The target was a thioredoxin domain-containing protein from unclassified Betaproteobacteria.

Target sequence: MGEALKRNDGLLVICLCAAWCYVCNDFQPVVARMALADGANRYLWLDIEDDAALADDIEIDNFPTFAVYRGGESLFFGVTRAQEGAVARTIAALAQSDARPIEVPEAVAKLPAALASATQSG

Starting antibody Fv, numbered sequentially along each chain: VH: QVQLQESGPGLVKPSETLSVTCTVSGGSISSSNYYWGWIRQPPGKGLEWIGSIYQGDVTYYNPSLKSRVTISVDTSKNQFSLKLSSVTAADTAVYYCARRRVYEDGKILEGDHNYFDHWGQGTLVTVSS VL: DIQMTQSPSTLSASVGDSVTITCRASQSINSVLAWYQQKPGKAPKLLIYKASSLQSGVPSRFSGSGSGTEFTLTISSLQPDDFATYYCQQYKTAPFTFGQGTKLEIK

Predicted complex (target, then binder):
């Protein structure tokens, strides 16, 4: 966790979801498969209840919601279709060198640092 | 600490299915902290990644072999297995099982660790009449 | 598929020498590259990951460098134990492909 979050060569891709959501349950293996095939980016699955210490202050209206970062800067925060192709295209676009940081709620902007602190204590 | 040991048939006839099993000790095959993979090496040649499995059901296979490959898990025996169908002499190789580290709590599916830090000893499978 | 090409195919050197093995990718793999050592009849052993990070327990005479498409493994002050075959592996995009290997032989 901490090692992955300190590396800023690629994207940090966070999927915010819930275990009680059928769309999320069906989608989690899809994200895992994407990670198995993609060595350039780091993928994180956060459950809004099980990981409430990290996610509680993040307002989530629908699932799945992605937050994507490079070097700690927010590049994307929003709901996506729960489809591998849709997410892969978004990640590919954000991986381009011309992707620009966006403004996000403070809790979202701070999420990479919060994750780094949690794994350091391990 | 963790140890991986392959076992297999040694000899398989052409057109049949090659089956190799990896027994894991010193760790759990169901651990959210590890991906499990198969790599093969034809005698005197280089290494070819076959595929990986996570938590018993999420797989990714080399496209060159995808139509013939199945990787599966038996959690009760702490084992994972490779089946390769319709084999030919080109499938003669030493088959290695291997582990790669993921993220400690199993929530990050880190792609930047798709290298293998622990390997079994390998088992030679020869495809011959 | 990303092809990995190693050079040289065979390298002869003496104990105490420093050697460099090169690995080239057919397209950029950033720094997402590993190096392995393999001795006859044995499984490969991870030496370097992320192009330059030394795996725990590997002697510091091993070092890696490079990014993009060009990578090197350098072994300084060769020891008898270092005569083996070395493989690079890209792990940026599946299928995760290996170089064809470099055999380091004693002169």
């Amino acid at each position: 966790m901490g090692e992955a979050l300190k590396r800023n060569d690629g994207l940090l891709v966070i999927c915010l979801c819930a275990a009680w959501c059928y769309v999320c349950n069906d989608f989690q293996p899809v994200v895992a498969r994407m990670a198995l095939a993609d060595g350039a980016n780091r993928y994180l699955w956060l459950d809004i209840e099980d990981d409430a210490a990290l996610a509680d202050d993040i307002e989530i209206d629908n699932f799945p919601t992605f937050a994507v970062y490079r070097g700690g800067e927010s590049l994307f925060f929003g709901v996506t279709r729960a489809q591998e192709g849709a997410v892969a295209r978004t990640i590919a676009a954000l991986a381009q060198s011309d992707a620009r940081p966006i403004e996000v709620p403070e809790a979202v902007a701070k999420l990479p640092a919060a994750l780094a602190s949690a794994t350091q204590s391990g | 600490q963790v140890q991986l040991q392959e076992s297999g048939p040694g000899l398989v006839k052409p057109s049949e299915t090659l089956s190799v099993t990896c027994t894991v000790s010193g760790g759990s095959i169901s651990s959210s902290n590890y991906y499990w993979g198969w790599i093969r090496q034809p005698p005197g040649k280089g290494l070819e990644w076959i595929g990986s499995i996570y938590q018993g059901d999420v797989t990714y296979y080399n496209p060159s072999l995808k139509s013939r490959v199945t990787i599966s898990v038996d959690t009760s025996k702490n084992q994972f297995s490779l089946k390769l169908s319709s084999v030919t002499a080109a499938d003669t190789a030493v088959y290695y099982c291997a582990r790669r580290r993921v993220y400690e709590d199993g929530k990050i599916l880190e792609g930047d660790h798709n290298y293998f830090d622990h390997w079994g000893q390998g088992t030679l499978v020869t495809v011959s009449s | 598929d990303i092809q990995m090409t190693q050079s040289p195919s065979t390298l002869s050197a003496s104990v105490g020498d420093s050697v460099t093995i090169t690995c080239r990718a057919s397209q950029s793999i950033n720094s997402v590259l590993a190096w392995y050592q393999q001795k006859p009849g044995k499984a490969p052993k991870l030496l370097i990951y992320k192009a330059s990070s030394l795996q725990s327990g590997v002697p510091s005479r091993f070092s890696g460098s490079g990014s993009g498409t060009e990578f090197t493994l350098t072994i300084s002050s060769l020891q008898p134990d270092d005569f083996a075959t070395y493989y690079c592996q890209q792990y940026k995009t599946a299928p995760f492909t290996f170089g064809q290997g470099t055999k380091l032989e004693i002169k």

Every structure and every judgment about binding here came from computation, not from experiment.

## Design 1: heavy-chain 60 and 109

Heavy-chain Tyr60→Leu and Leu109→Pro came together. Tyr60, in CDR-H2, had rested against target Arg33, Leu36 and Ala37; Leu109, in CDR-H3, had touched target Ala32 and shared a backbone hydrogen bond with Tyr43.

Predicted binding improved, and this became the baseline. In a shifted pose, Leu60 kept target Leu36 and Ala37, while Pro109 only grazed Arg42. Proline cannot donate a backbone hydrogen bond but may have stiffened the loop usefully; neither substitution could be credited alone.

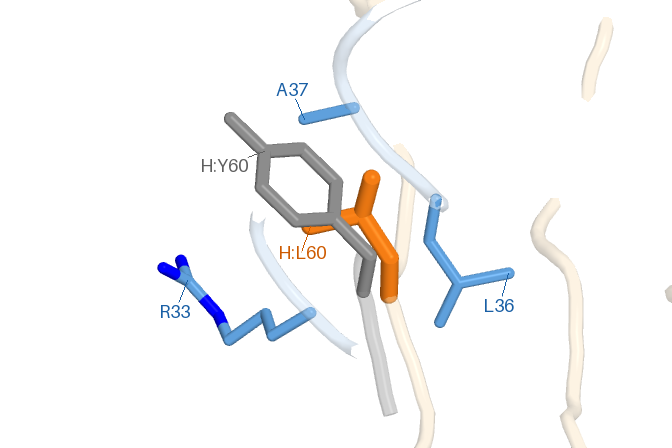
Heavy-chain Tyr60→Leu, with the old side chain gray, the new one orange, and target Arg33, Leu36 and Ala37 blue. Only one of the repeated predictions is pictured each time, with dashes for its possible hydrogen bonds; some don't hold up in repeat predictions, and the text doesn't count them.

## Design 2: light-chain 32

Light-chain Val32→Tyr enlarged a CDR-L1 residue that had touched target Ala40. Predicted binding was essentially unchanged, so the baseline stayed. The tyrosine added hydrogen bonds to target Asp9 and the Ala40 backbone, but packing lost elsewhere, on target Leu44 and Gly39, may have offset them.

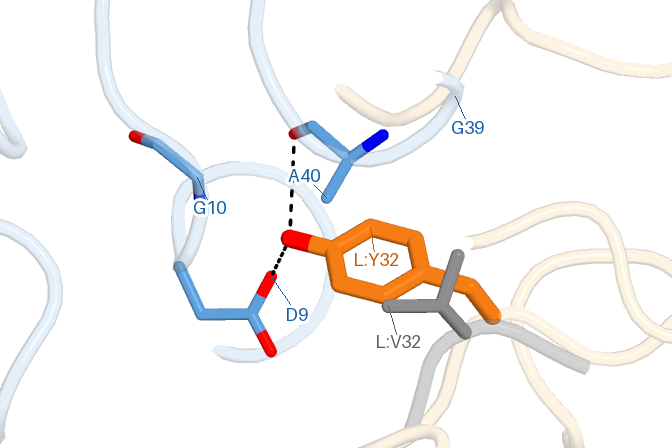
Light-chain Val32→Tyr beside target Asp9, Gly39 and Ala40.

## Design 3: heavy-chain 35 and 58, light-chain 32

This design combined heavy-chain Tyr35→Leu (CDR-H1) and Val58→Ile (CDR-H2) with light-chain Val32→Leu. Tyr35 had contacted target Ala35 and Leu36; Val58, target Pro29, Ala32 and Arg33; and Val32, target Ala40.

With predicted binding improved, all three entered the baseline. Leu35 met target Leu36, Ile58 met Pro29 and Arg33, and Leu32 met Gly39. The pose moved, letting heavy-chain Lys107 form a salt bridge with target Asp50 and heavy-chain Ile108 reach target Val31 and Ala32. That reseating of CDR-H3 plausibly supplied the gain.

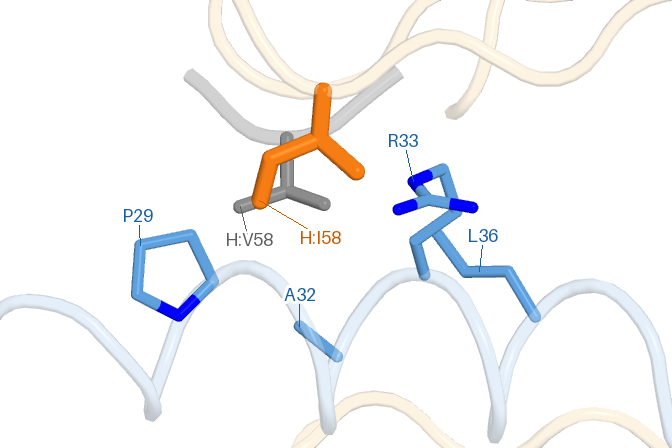
Heavy-chain Val58→Ile with target Pro29, Ala32, Arg33 and Leu36.

## Design 4: heavy-chain 35

Heavy-chain Leu35→Tyr restored the original residue where leucine had touched target Leu36. This reduced predicted binding, and leucine was retained. Although the tyrosine hydrogen-bonded to the Leu36 backbone, the pose shifted, undoing the contacts CDR-H3 had just gained with target Asp50, Val31 and Ala32. The reversal isolated a benefit of Leu35, probably that its smaller size let CDR-H3 settle.

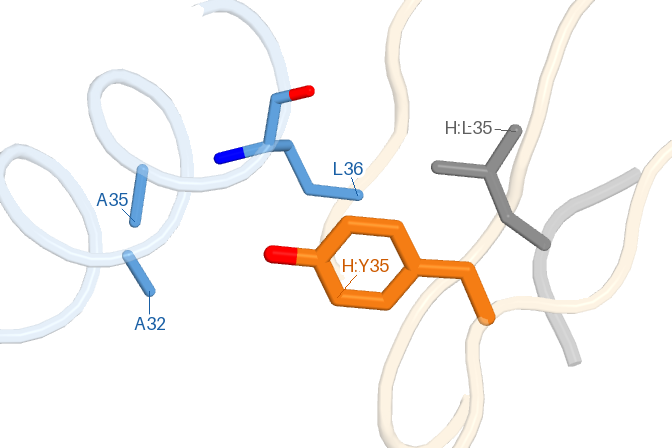
Heavy-chain Leu35→Tyr near target Ala32, Ala35 and Leu36.

## Design 5: heavy-chain 110 and 111

Heavy-chain Glu110→Tyr and Gly111→Val altered CDR-H3 residues that had only brushed target Ala35 and Leu36, with the glycine also near Asp38 and Gly39. The pair left predicted binding about unchanged and was not kept. Tyr110 lay against target Arg42 and Val111 against Leu36, while heavy-chain Asp112 left target Gly39. Extra bulk here seemed tolerated but unrewarded.

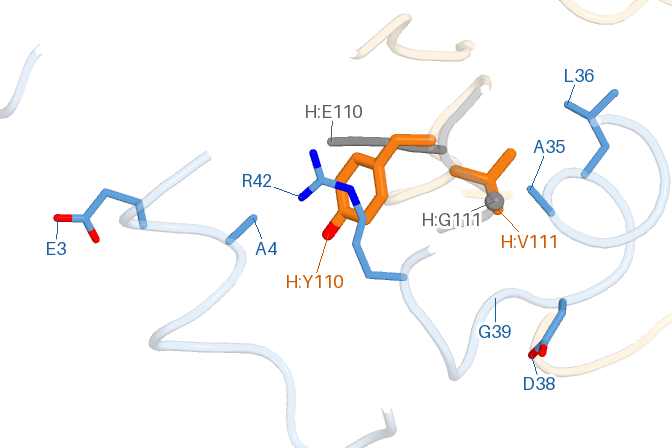
Heavy-chain Glu110→Tyr and Gly111→Val with target Ala35, Leu36, Asp38, Gly39 and Arg42.

## Design 6: heavy-chain 58, 107 and 109

The substitutions were heavy-chain Ile58→Trp, Lys107→Asp and Pro109→Arg. Ile58 had touched target Pro29 and Arg33, and Pro109 target Ala32 and Leu36. Lys107 had lain along target Gln28 and Trp45 while pairing with Asp50.

Predicted binding was greatly reduced, and the baseline stood. No reliable pose emerged. Reversing the charge opposite target Asp50 was a plausible cause, though tryptophan's bulk or the loss of proline's rigidity could also have mattered.

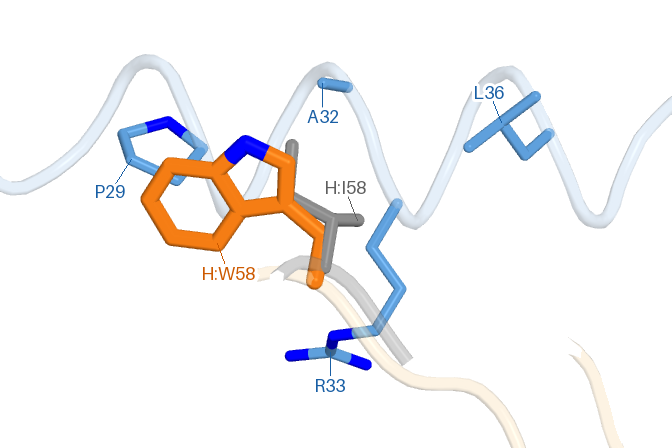
Heavy-chain Ile58→Trp, laid onto the baseline pose, with target Pro29, Ala32, Arg33 and Leu36.

## Design 7: heavy-chain 60, 110 and 112

Heavy-chain Leu60→Gly was joined by Glu110→Asn and Asp112→Lys in CDR-H3. Leu60 had covered target Arg33, Leu36 and Ala37, and Glu110 had made only glancing contact. Asp112 had touched target Gly39 and formed salt bridges with Arg7 and Arg42.

A large reduction in predicted binding ruled the design out. The antibody could not be placed with confidence, but lysine would likely repel those arginines, and glycine offered no side chain to cover the target helix.

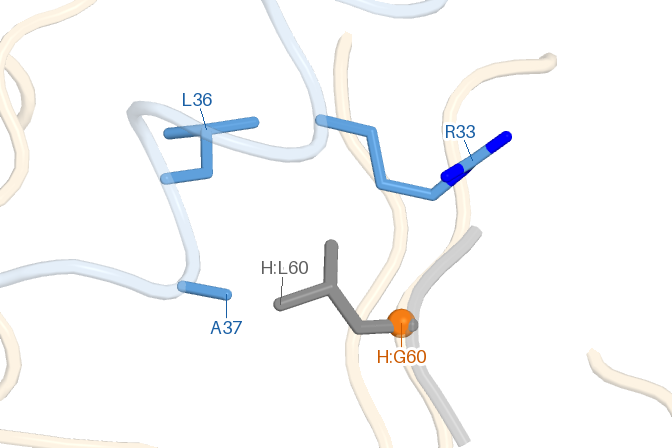
Heavy-chain Leu60→Gly with target Arg33, Leu36 and Ala37.

## Design 8: heavy-chain 108

Heavy-chain Ile108→Trp replaced a residue lodged between the target's helix (Val31, Ala32) and strand (Tyr43, Trp45). Predicted binding was reduced, so isoleucine stayed. Tryptophan contacted target Leu44 instead, and heavy-chain Leu60 and Pro109 each lost part of their hold on the helix. The indole was probably too large for the groove.

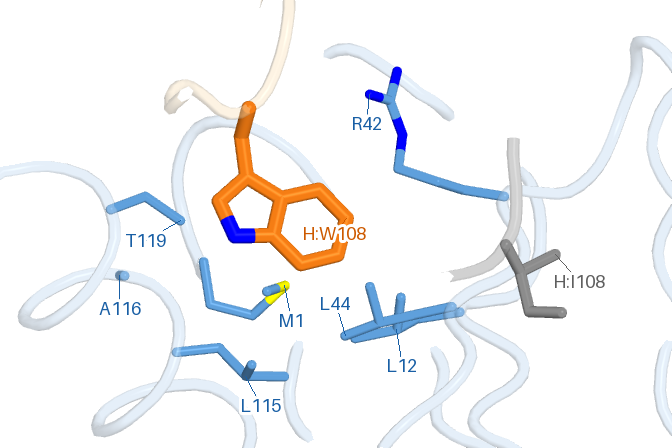
Heavy-chain Ile108→Trp, with the baseline laid onto the new pose, near target Leu12, Arg42, Leu44 and Leu115.

## Design 9: heavy-chain 60, light-chain 91

Heavy-chain Leu60→Ser accompanied light-chain Tyr91→Val in CDR-L3. The leucine had spanned target Arg33, Leu36 and Ala37, whereas the tyrosine scarcely reached target Gly39.

Predicted binding was sharply reduced, and neither was kept. Ser60 made no lasting contact, while Val91 remained marginal. Lost hydrophobic cover on the helix seemed the simpler explanation, although Tyr91 might have supported the neighbouring loops.

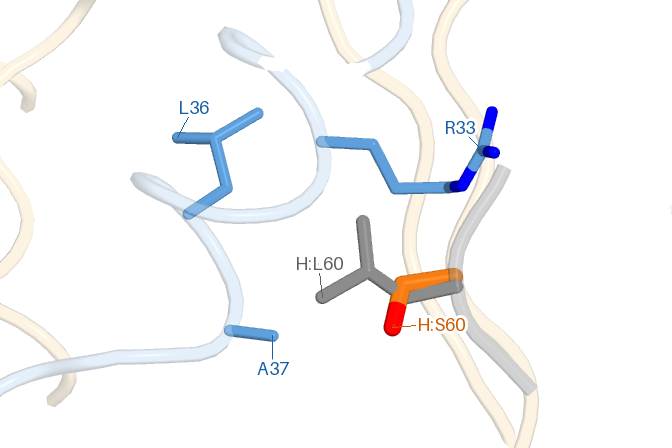
Heavy-chain Leu60→Ser with target Arg33, Leu36 and Ala37.

## Design 10: heavy-chain 58, 105 and 114

Heavy-chain Ile58→Tyr came with Asp105→Met and Asn114→Glu in CDR-H3. Ile58 had contacted target Pro29 and Arg33. Asp105 had touched target Met1 and Leu44, hydrogen-bonding to the Met1 backbone, and Asn114 had hydrogen-bonded to the backbone of target Leu36.

The baseline held, as predicted binding was much reduced. Without a trustworthy pose the cause stayed uncertain; crowding by Tyr58 and a lost hydrogen-bond donor at Glu114 were both candidates.

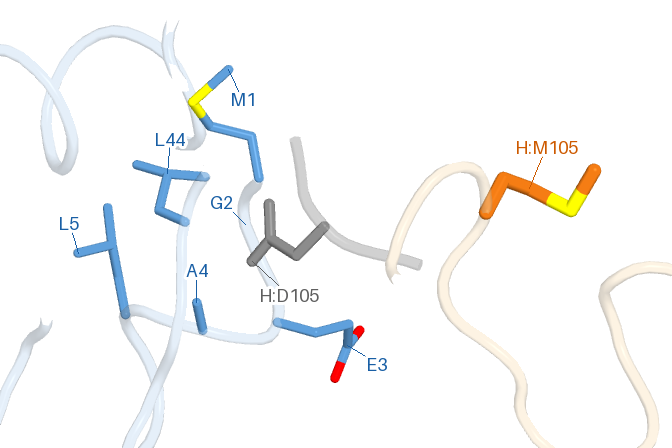
Heavy-chain Asp105→Met, laid onto the baseline pose, with target Met1 through Leu5 and Leu44.

## Design 11: heavy-chain 54, 105 and 111

This design carried heavy-chain Tyr54→Asn, Asp105→Val and Gly111→Phe. Tyr54, in CDR-H2, had leaned on target Leu36, Asp105 had engaged target Met1 and Leu44, and Gly111 had skimmed the helix end.

Together they reduced predicted binding and were dropped. In the altered pose, Asn54 had no stable partner, Val105 hardly reached target Thr119, and Phe111 merely brushed Arg42. Contacts with target Ala32 and Arg33 were also lost, suggesting a looser grip on the helix that could not be assigned to one substitution.

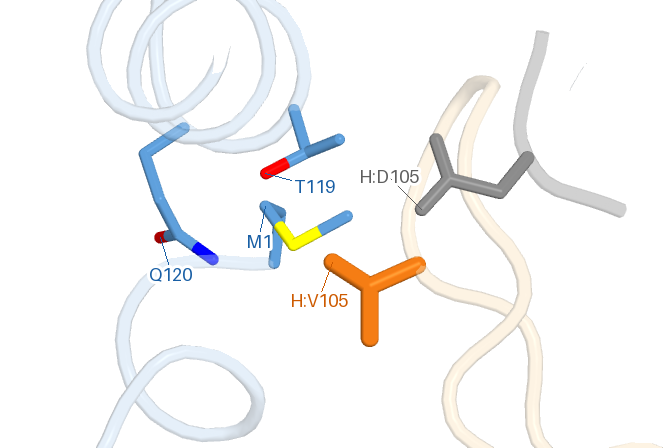
Heavy-chain Asp105→Val, with the baseline laid onto the new pose, near target Met1, Thr119 and Gln120.

## Design 12: heavy-chain 114

Heavy-chain Asn114→Asp changed the amide that had hydrogen-bonded to the backbone of target Leu36. Predicted binding was greatly reduced, and asparagine stayed. There was no dependable pose to inspect. Aspartate has nearly the same shape but lacks the donor, so it probably set a negative charge against a backbone carbonyl, as glutamate may have in design 10.

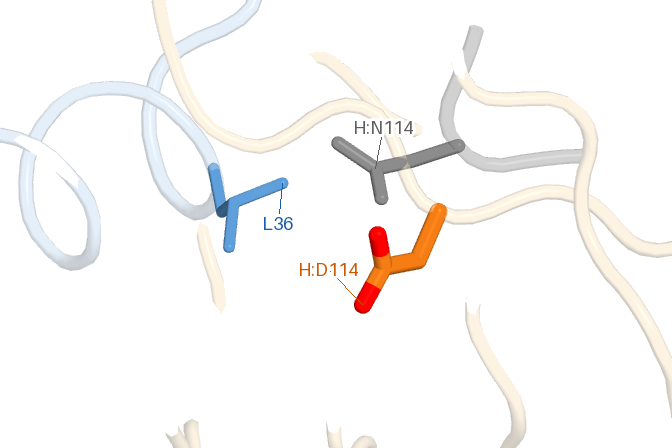
Heavy-chain Asn114→Asp, laid onto the baseline pose, beside target Leu36.

## Design 13: heavy-chain 111

Heavy-chain Gly111→Asp added a side chain where glycine had lightly touched target Ala35, Leu36, Asp38 and Gly39. The result was a steep reduction in predicted binding, leaving the baseline in place.

The pose changed: Asp111 only grazed target Arg42, and the salt bridge from heavy-chain Lys107 to target Asp50 broke. Since valine had been tolerated in design 5, charge seemed likelier than size to be responsible, perhaps through repulsion by target Asp38 and the carbonyls ending the helix.

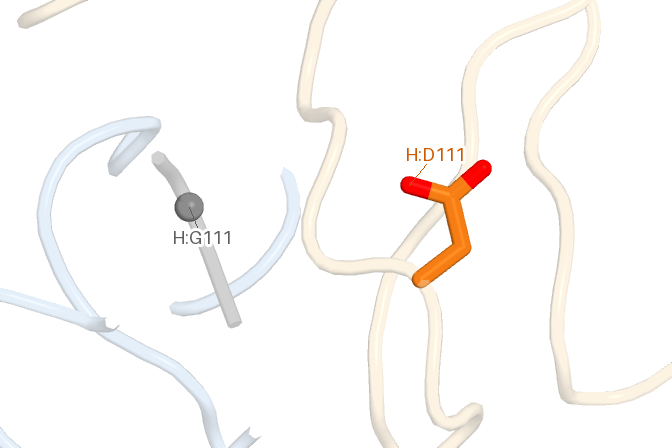
Heavy-chain Gly111→Asp, with the baseline laid onto the new pose and no target residue close enough to draw.

## Design 14: heavy-chain 100, light-chain 96

Heavy-chain Arg100→Ile (CDR-H3) was paired with light-chain Phe96→Leu (CDR-L3). The arginine had just reached target Leu36, and the phenylalanine had pressed against target Ala37.

Predicted binding was severely reduced, and both were discarded. No credible pose was available to explain why, though either original residue might have braced the loops where the two chains meet.

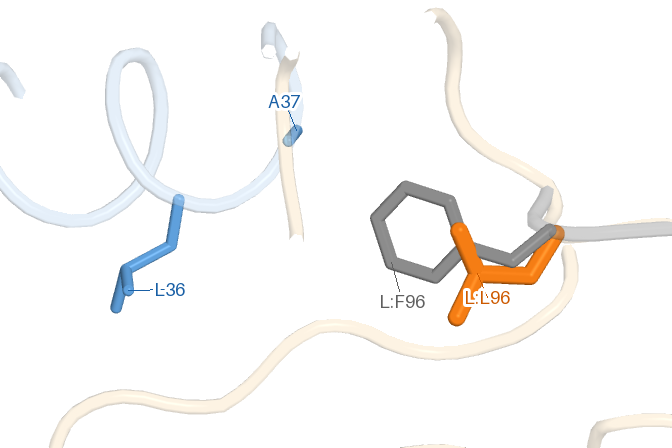
Light-chain Phe96→Leu, laid onto the baseline pose, with target Leu36 and Ala37.

## Design 15: heavy-chain 108

Heavy-chain Ile108→Leu changed the branching of the side chain lying against target Val31, Ala32, Tyr43 and Trp45. Predicted binding improved, and the substitution was carried forward.

Leucine kept those partners and added target Leu44. Heavy-chain Lys107 gained a salt bridge with target Asp51 and a backbone hydrogen bond to Gln28, while heavy-chain Gly111 bonded to the backbone of target Ala35. Leucine apparently fitted the groove more comfortably than β-branched isoleucine, without tryptophan's bulk.

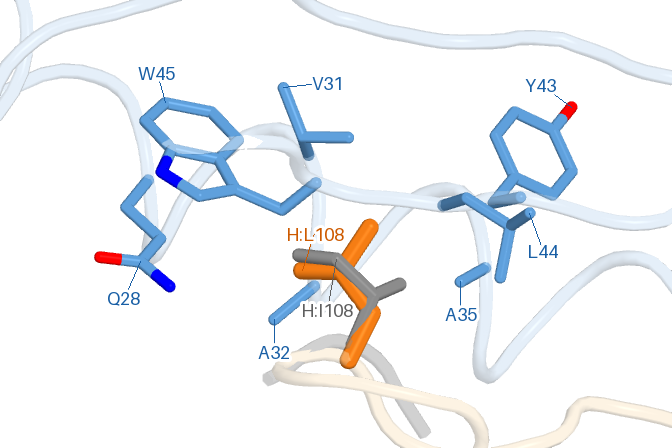
Heavy-chain Ile108→Leu among target Val31, Ala32, Tyr43, Leu44 and Trp45.

## What the predictions favored

Design 15 was the best overall, with predicted binding greatly improved over the start. It carried heavy-chain Tyr35→Leu, Val58→Ile, Tyr60→Leu, Ile108→Leu and Leu109→Pro, plus light-chain Val32→Leu.

Final sequence: VH: QVQLQESGPGLVKPSETLSVTCTVSGGSISSSNYLWGWIRQPPGKGLEWIGSIYQGDITLYNPSLKSRVTISVDTSKNQFSLKLSSVTAADTAVYYCARRRVYEDGKLPEGDHNYFDHWGQGTLVTVSS VL: DIQMTQSPSTLSASVGDSVTITCRASQSINSLLAWYQQKPGKAPKLLIYKASSLQSGVPSRFSGSGSGTEFTLTISSLQPDDFATYYCQQYKTAPFTFGQGTKLEIK

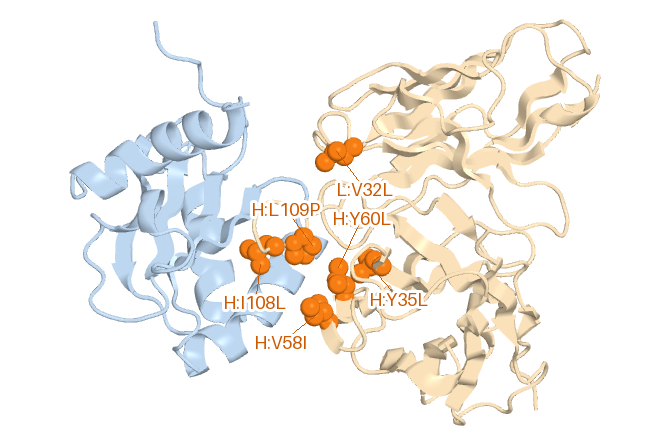
The final complex, with the target pale blue, the antibody pale orange and the substituted side chains as orange spheres.

The predictions favored medium-sized aliphatic side chains against the target helix from Pro29 to Ala37 and in the groove beside it. The clearest evidence was for leucine at heavy-chain 35 and 108, each tested singly. Heavy-chain Ile58, Leu60 and Pro109 fitted the pattern but were only tested in combinations.

Around that core, the favored model had a hydrogen-bond donor at heavy-chain 114, a positive charge at 107 facing target Asp50 and Asp51, and glycine at 111. Light-chain Leu32, Lys92, Ala94 and Phe96 held target Ala37, Gly39 and Ala40 through packing and backbone hydrogen bonds.

The predictions argued against tyrosine at heavy-chain 35, tryptophan at 108 and especially aspartate at 111 or 114. Less directly, they disfavored very small residues at heavy-chain 60, aromatics at 58, charge reversals at 107 or 112, and replacing heavy-chain Arg100 together with light-chain Phe96.